The target is an SH3 domain-containing protein from Actinomycetes, and the sequence here may be just one domain of it. Its binding site combined an N-terminal strand, a histidine-bearing loop and a sheet surface with exposed aromatic residues.

Target sequence: MEIRVRRGLAASAAALSLGAGLSIAGPAAPAHASAADCEGGANEFVDISDDASGSVVRSVDMGAGRSVTLHHGNIRGLNRGWAKISGTTVNGDLVWMDWTTNGGSRWLQCGPFAVNRGPGTSKTSAAKTTSSLSTYKFRACGYLKNAGQTKCTSWW

Starting design, a 91-residue minibinder: LKVKIKIDLEYDEETNRLKVKIKVKNDEEEEEVINILPVDEDVKEFTIKIKYGDNDVSILLETNNGDVMPFIIPMKTDEAGKEIEKKVRIR

A model of the two together, with the target as the first chain:
């Protein structure tokens, strides 16, 4: 196992070279994908209601009365996928959706998103358009705060 | 299958963002996640917790404030049940 920690200047260098209006083409690999980034439209994610209507295509039992599900459905006229955590949740439980374009060997983690409306409330990730390309897949993941446990569905 | 794990953390103090690169491989497959995540200004240290499962590696980055950034890496391994914990400073 190898752990490397560095202090980077990449964001400062990008700010100083701000005159190149197409610099976003260069960062095709690393992407900003916090919950706020994704809700704000990063990587073509969109914000959705925690009550968004859809069909479940994958699920995983998190234990302790909680589950994580991968959904898809019509969001703003397009079929989109999202992750949801539900059941006897507590604030600080996390949910997110991973997105891959290469069949699951490399992915972007959109989130995590925190349950923050009190016990038993659900939380969704942001949503992203589905693709017919067989290497474009999603999975739903969650983390239970008090159990310290992370689980994901299989890739869809 | 023996598993090799590389974790690269690059902190950008200008933006308070952490670039996280995690690569996990065995003889048959290699998995990678790369993400850029915000960290609070008072975060100086991570505890990295790694748990080997039968079909995945669970990685948790826990800040000195108790915030967590979890990752699950699909990976077949013969090391299920192994756990590693290390502390690293990022500032």

All structures and effects described here were computed, and none was measured experimentally. Each step was compared with the reference, the best design up to that point, initially the starting design.

## Step 1: R17M and N35Y

Binder R17 lay against target H32 and formed a salt bridge with target D37, while binder N35 hydrogen-bonded to the backbone of target Q109. Together, R17M and N35Y made a much poorer predicted binder. The variant could not be placed reliably, so blaming the loss of these polar links is only an inference.

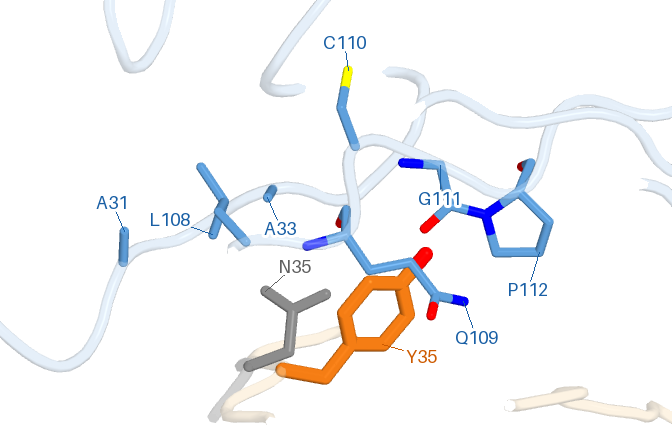
N35Y, overlaid on the reference pose near target Q109 and G111, with the old side chain gray, the new one orange and target residues blue. Dashes in these pictures mark polar contacts in a single prediction; the discussion ignores those that don't recur across predictions.

## Step 2: I7K and L9E

I7K and L9E altered the binder's first strand, where the old residues paired with the backbone of target E2, R4 and R6, and L9 touched target V5. A large predicted loss followed, with no dependable pose. Charged side chains may suit the hydrophobic face of this strand pair poorly.

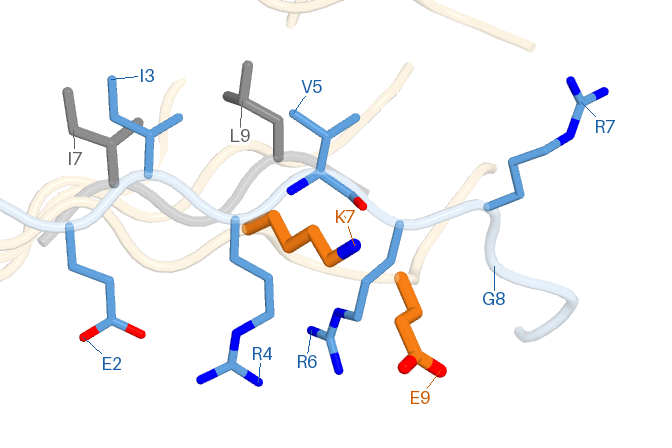
L9E and I7K, overlaid on the reference pose beside target E2 through G8.

## Step 3: N35F, K86F and I90M

Binder N35 bonded to target Q109, K86 rested on target M1 and I3, and I90 touched target V5. The combination of N35F, K86F and I90M was expected to hurt. Its pose was uncertain, although phenylalanine cannot reproduce asparagine's side-chain hydrogen bond.

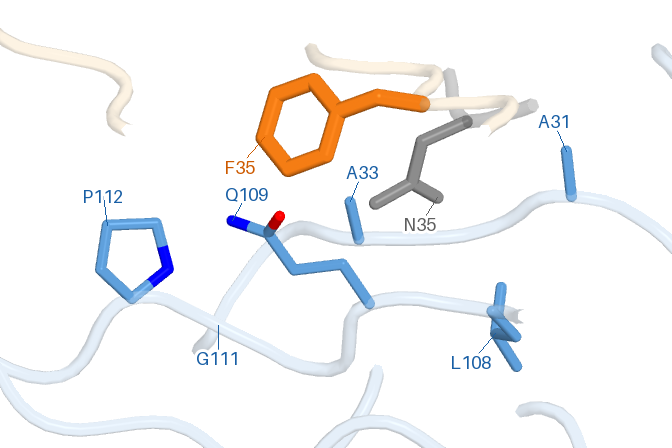
N35F near target A33, Q109 and G111.

## Step 4: E10D and F71R

E10D shortened the salt-bridge partner of target R6, and F71R replaced a ring lying on target Q109. The pair was predicted to be strongly deleterious. Without a trustworthy pose, the shorter reach and the new charge both remained possible causes.

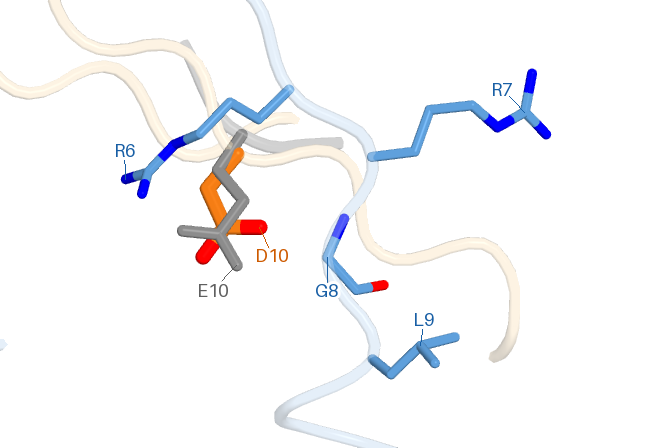
E10D, overlaid on the reference pose near target R6 and R7.

## Step 5: E14D and R91Y

E14D and R91Y changed two binder loop residues: E14 had no persistent target contact, and R91 only grazed target R7. The result was a poorer predicted binder. No reliable pose emerged, and the sparse original contacts did not explain the loss.

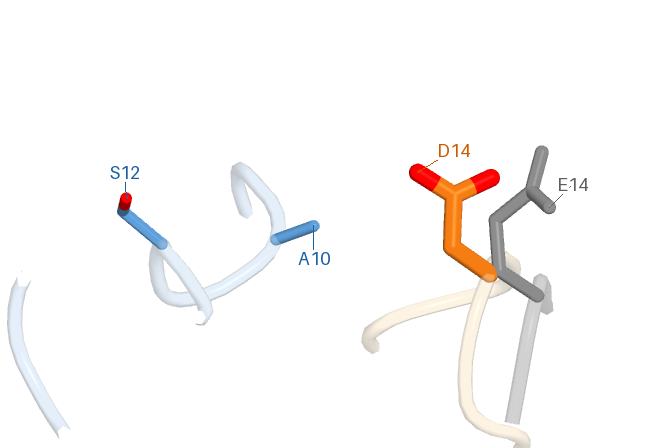
E14D near target A10 and S12.

## Step 6: I7D, P70F and I72D

Binder I7 paired with the target's N-terminal strand, P70 nestled against target L94, W96 and Y143, and I72 covered target T150 and C152. Introducing I7D, P70F and I72D brought a large predicted loss. The geometry was unresolved, but two new carboxylates and a bulky ring plausibly disturbed nonpolar packing.

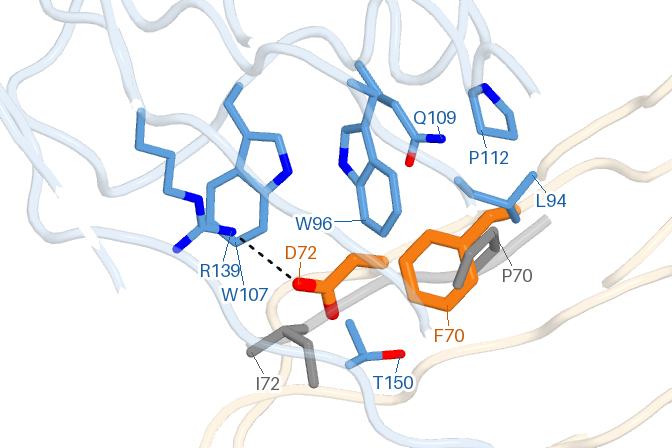
P70F and I72D among target L94, W96, R139 and T150.

## Step 7: E31K and S58I

Binder E31 lay on target S105 and W107, while S58 only brushed target T150. With E31K and S58I, the design was a much better predicted binder and became the reference. K31 kept the same partners, and I58 now packed against target T150. Isoleucine may have supplied missing nonpolar surface, and lysine may suit the tryptophan ring better than glutamate, but neither substitution was tested alone.

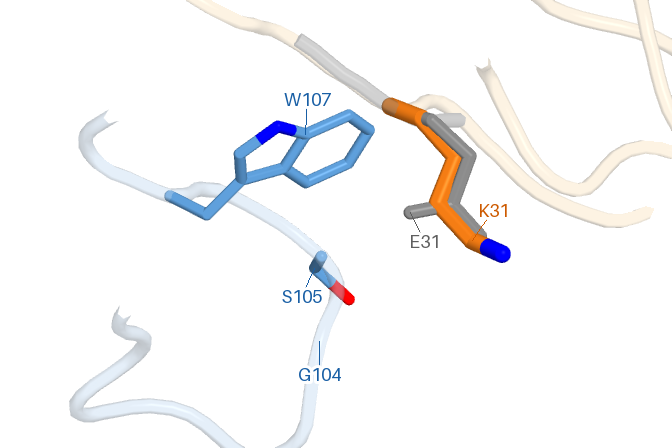
E31K beside target G104, S105 and W107.

## Step 8: K6D, I36T and I58T

Binder K6 touched target E2, I36 sat on target A31 and H32, and I58 met target T150. K6D, I36T and I58T were together predicted to be neutral and were not kept. D6 gained a salt bridge with target R4 but approached the like charge of target E2. The threonines added hydrogen bonds to target A31 and T150, perhaps offsetting their smaller nonpolar surfaces.

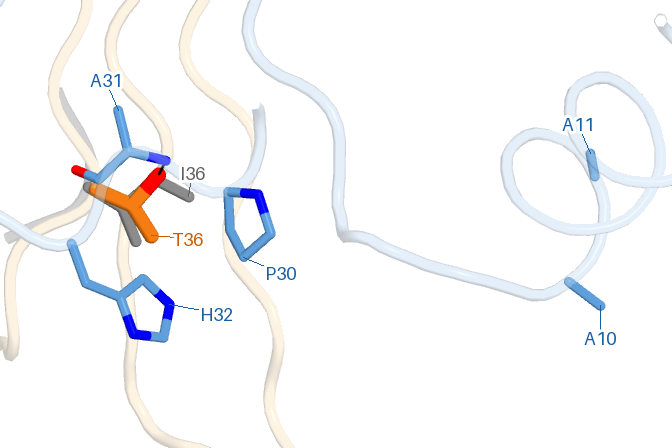
I36T near target P30, A31 and H32.

## Step 9: Y11L and K44E

Binder Y11 made backbone hydrogen bonds with target R6 and G8, whereas K44 had no lasting contact. Y11L with K44E left predicted binding about the same, so the reference stood. Leucine preserved both bonds and E44 stayed unengaged, suggesting that the tyrosine ring was dispensable.

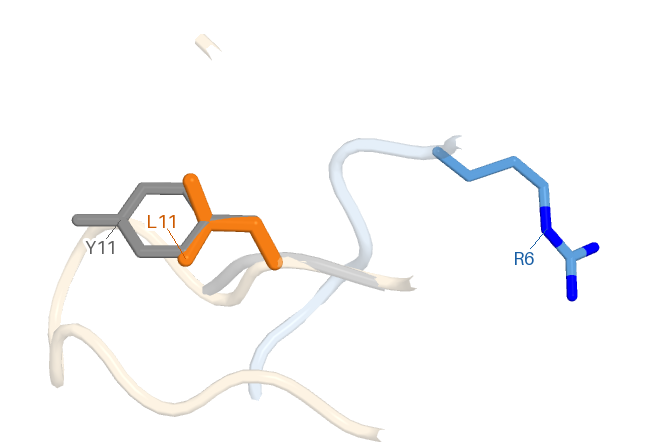
Y11L beside target R6.

## Step 10: I36T and I72W

I36T changed the residue on target A31 and H32, and I72W the one on target W96 and T150 through C152. Neither a predicted gain nor a loss resulted, and the reference was retained. T36 again added a bond to target A31. W72 leaned on target R139, while binder P74 lost target W107 and R139, possibly an even exchange.

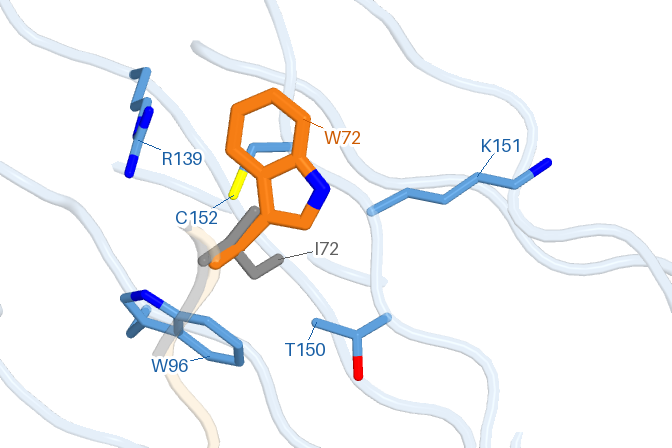
I72W among target W96, R139, T150 and C152.

## Step 11: Y11L, F46I and N55D

Y11L returned, at the position paired with target R6 and G8, alongside F46I and N55D, at positions without regular target contacts. This set was predicted to be strongly beneficial and became the reference.

None of the new residues added a contact, but binder K19, V20 and I34 now engaged target H32, and binder I36 paired with target A33 instead of A31. Since Y11L had appeared in a neutral variant, F46I or N55D may have acted indirectly through the binder's fold, though this was not isolated.

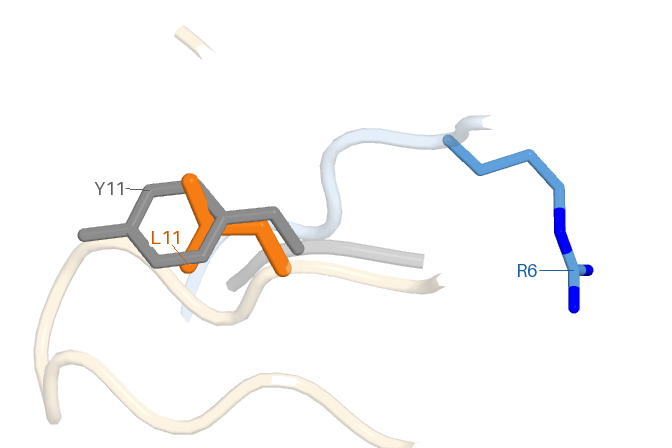
Y11L next to target R6.

## Step 12: I58T, N64Q and I72F

Binder I58 touched target T150, I72 covered target T150 through C152, and N64 had no consistent partner. I58T, N64Q and I72F were expected to make little difference and were not carried forward. T58 only skimmed target T150, but F72 kept all of isoleucine's partners, so this patch apparently accommodated a ring.

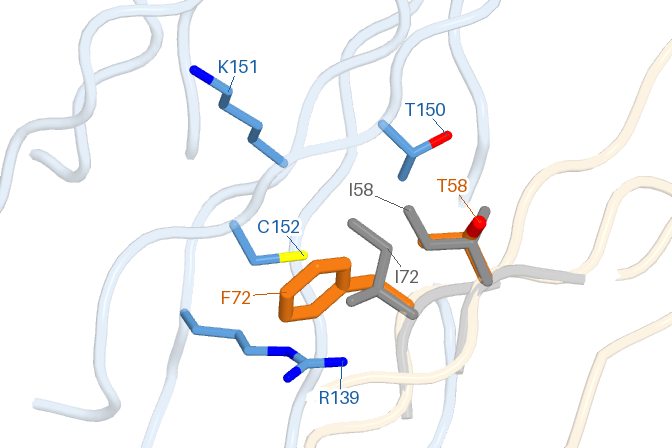
I72F and I58T near target R139, T150, K151 and C152.

## Step 13: K6D, I36T and I72W

Binder K6 met target E2, I36 spanned target H32 through S34, and I72 lay on target T150 through C152. Combining K6D, I36T and I72W gave a predicted loss, although each had appeared in a neutral variant. D6 now faced target E2 without a compensating salt bridge. T36 paired with target A31, and binder K19, V20 and I34 lost target H32, suggesting that the newer loop arrangement had been undone.

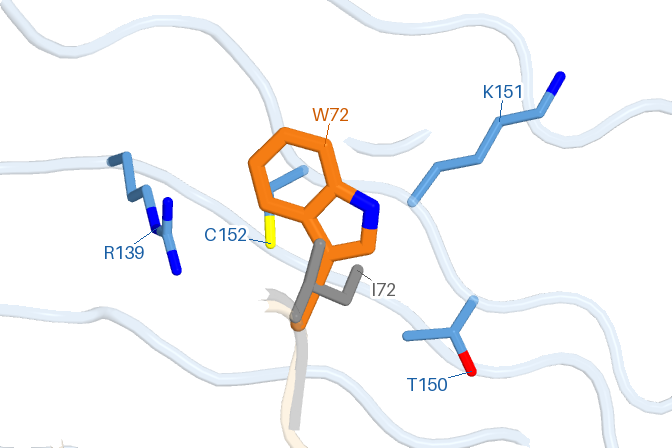
I72W beside target R139, T150, K151 and C152.

## Step 14: I36T, V68P and K86I

I36T, at the target's H32 loop, was joined by V68P, where valine touched target Y143, and K86I, where lysine touched target M1 and I3. The variant was a far poorer predicted binder. P68 and I86 kept those partners, but the same three contacts with target H32 disappeared. Proline, lacking a backbone NH, may also have strained its strand.

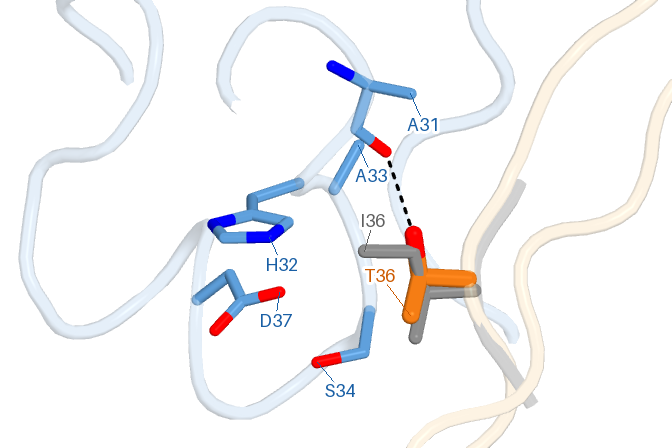
I36T alongside target A31 through S34 and D37.

## Step 15: V33W, I36T and I72F

Binder V33 rested on target W107, I36 on the target's H32 loop, and I72 on target T150 through C152. V33W, I36T and I72F were expected to hurt considerably. W33 additionally reached target Q109 and F72 kept its partners, but binder K31 lost target S105, and binder K19 and V20 lost target H32. The bulky tryptophan and the threonine may have shifted the strand they shared.

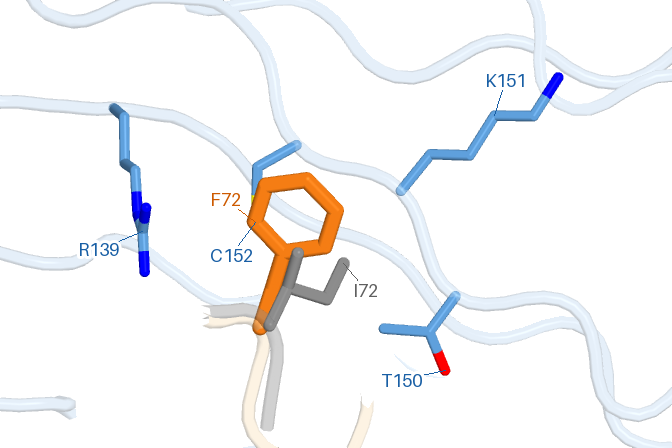
I72F near target R139, T150, K151 and C152.

## Step 16: E10D and I36T

E10D shortened the side chain bridging to target R6, while I36T replaced the isoleucine paired with target A33. The two were predicted to be deleterious. D10 still touched target R6 but lost the salt bridge, probably for lack of reach. T36 again paired with target A31, and three contacts with target H32 vanished, so either substitution could have contributed.

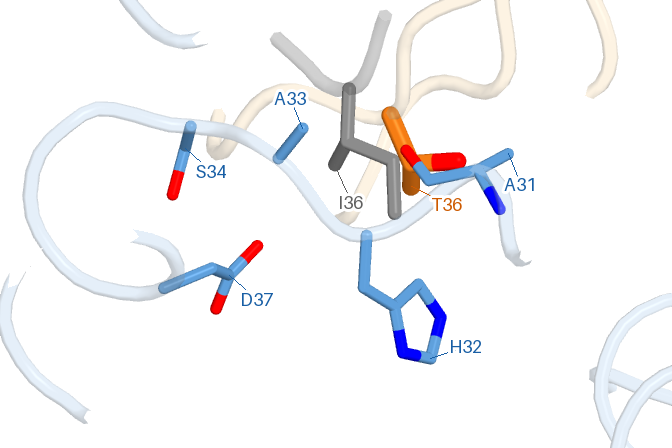
I36T near target A31, H32, A33 and S34.

## Step 17: I5W, V33M and M69R

Binder I5, V33 and M69 lay against target M1, W107 and P112, respectively. A large predicted loss accompanied I5W, V33M and M69R. All three kept their partners, and W5 added target I3, so local contacts offered little explanation. Binder K19 and V20 again lost target H32, this time with I36 intact.

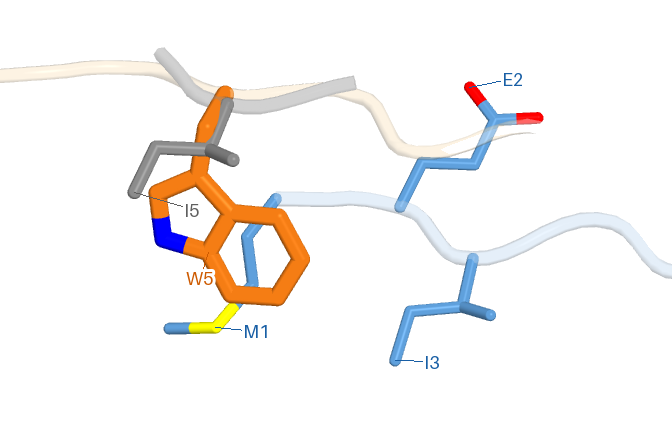
I5W beside target M1, E2 and I3.

## The best design and what the target favors

The best design came from step 11. It carried Y11L, E31K, F46I, N55D and S58I, had a confidently modelled interface, and was a much better predicted binder than the start.

Final sequence: LKVKIKIDLELDEETNRLKVKIKVKNDEEEKEVINILPVDEDVKEITIKIKYGDDDVIILLETNNGDVMPFIIPMKTDEAGKEIEKKVRIR

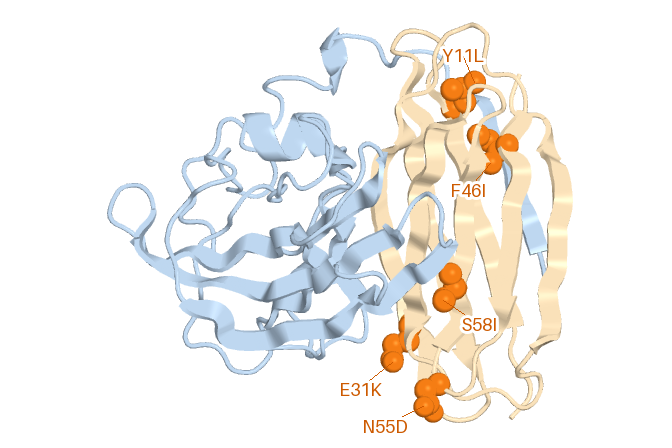
The final complex, with the target pale blue, the binder pale orange and side chains that differ from the start as orange spheres.

The predictions favored a binder strand, positions 5 to 11, paired backbone to backbone with the target's N terminus. It carried aliphatic residues at 5, 7 and 9, while acidic D8, E10 and nearby E13 met target R4, R6 and R7. A second stretch, positions 31 to 36, joined target W107 and Q109 to the H32 loop. Here the favored pattern was lysine at 31, compact valine at 33, hydrogen-bonding asparagine at 35 and isoleucine at 34 and 36, supported by binder R17 bridging to target D37.

On the target's sheet, the predictions favored binder P70 against the aromatic patch, a hydrophobic residue at 72 and a branched one at 58. Aromatics at 72 and threonine at 58 could be tolerated, without a predicted gain.

They disfavored variants with charges at binder positions 7, 9, 69, 71 or 72, extra bulk at 5, 33, 35 or 70, aspartate at 10, proline at 68, or fewer contacts with target H32. Because substitutions always came in groups, these preferences remain inferences about individual positions.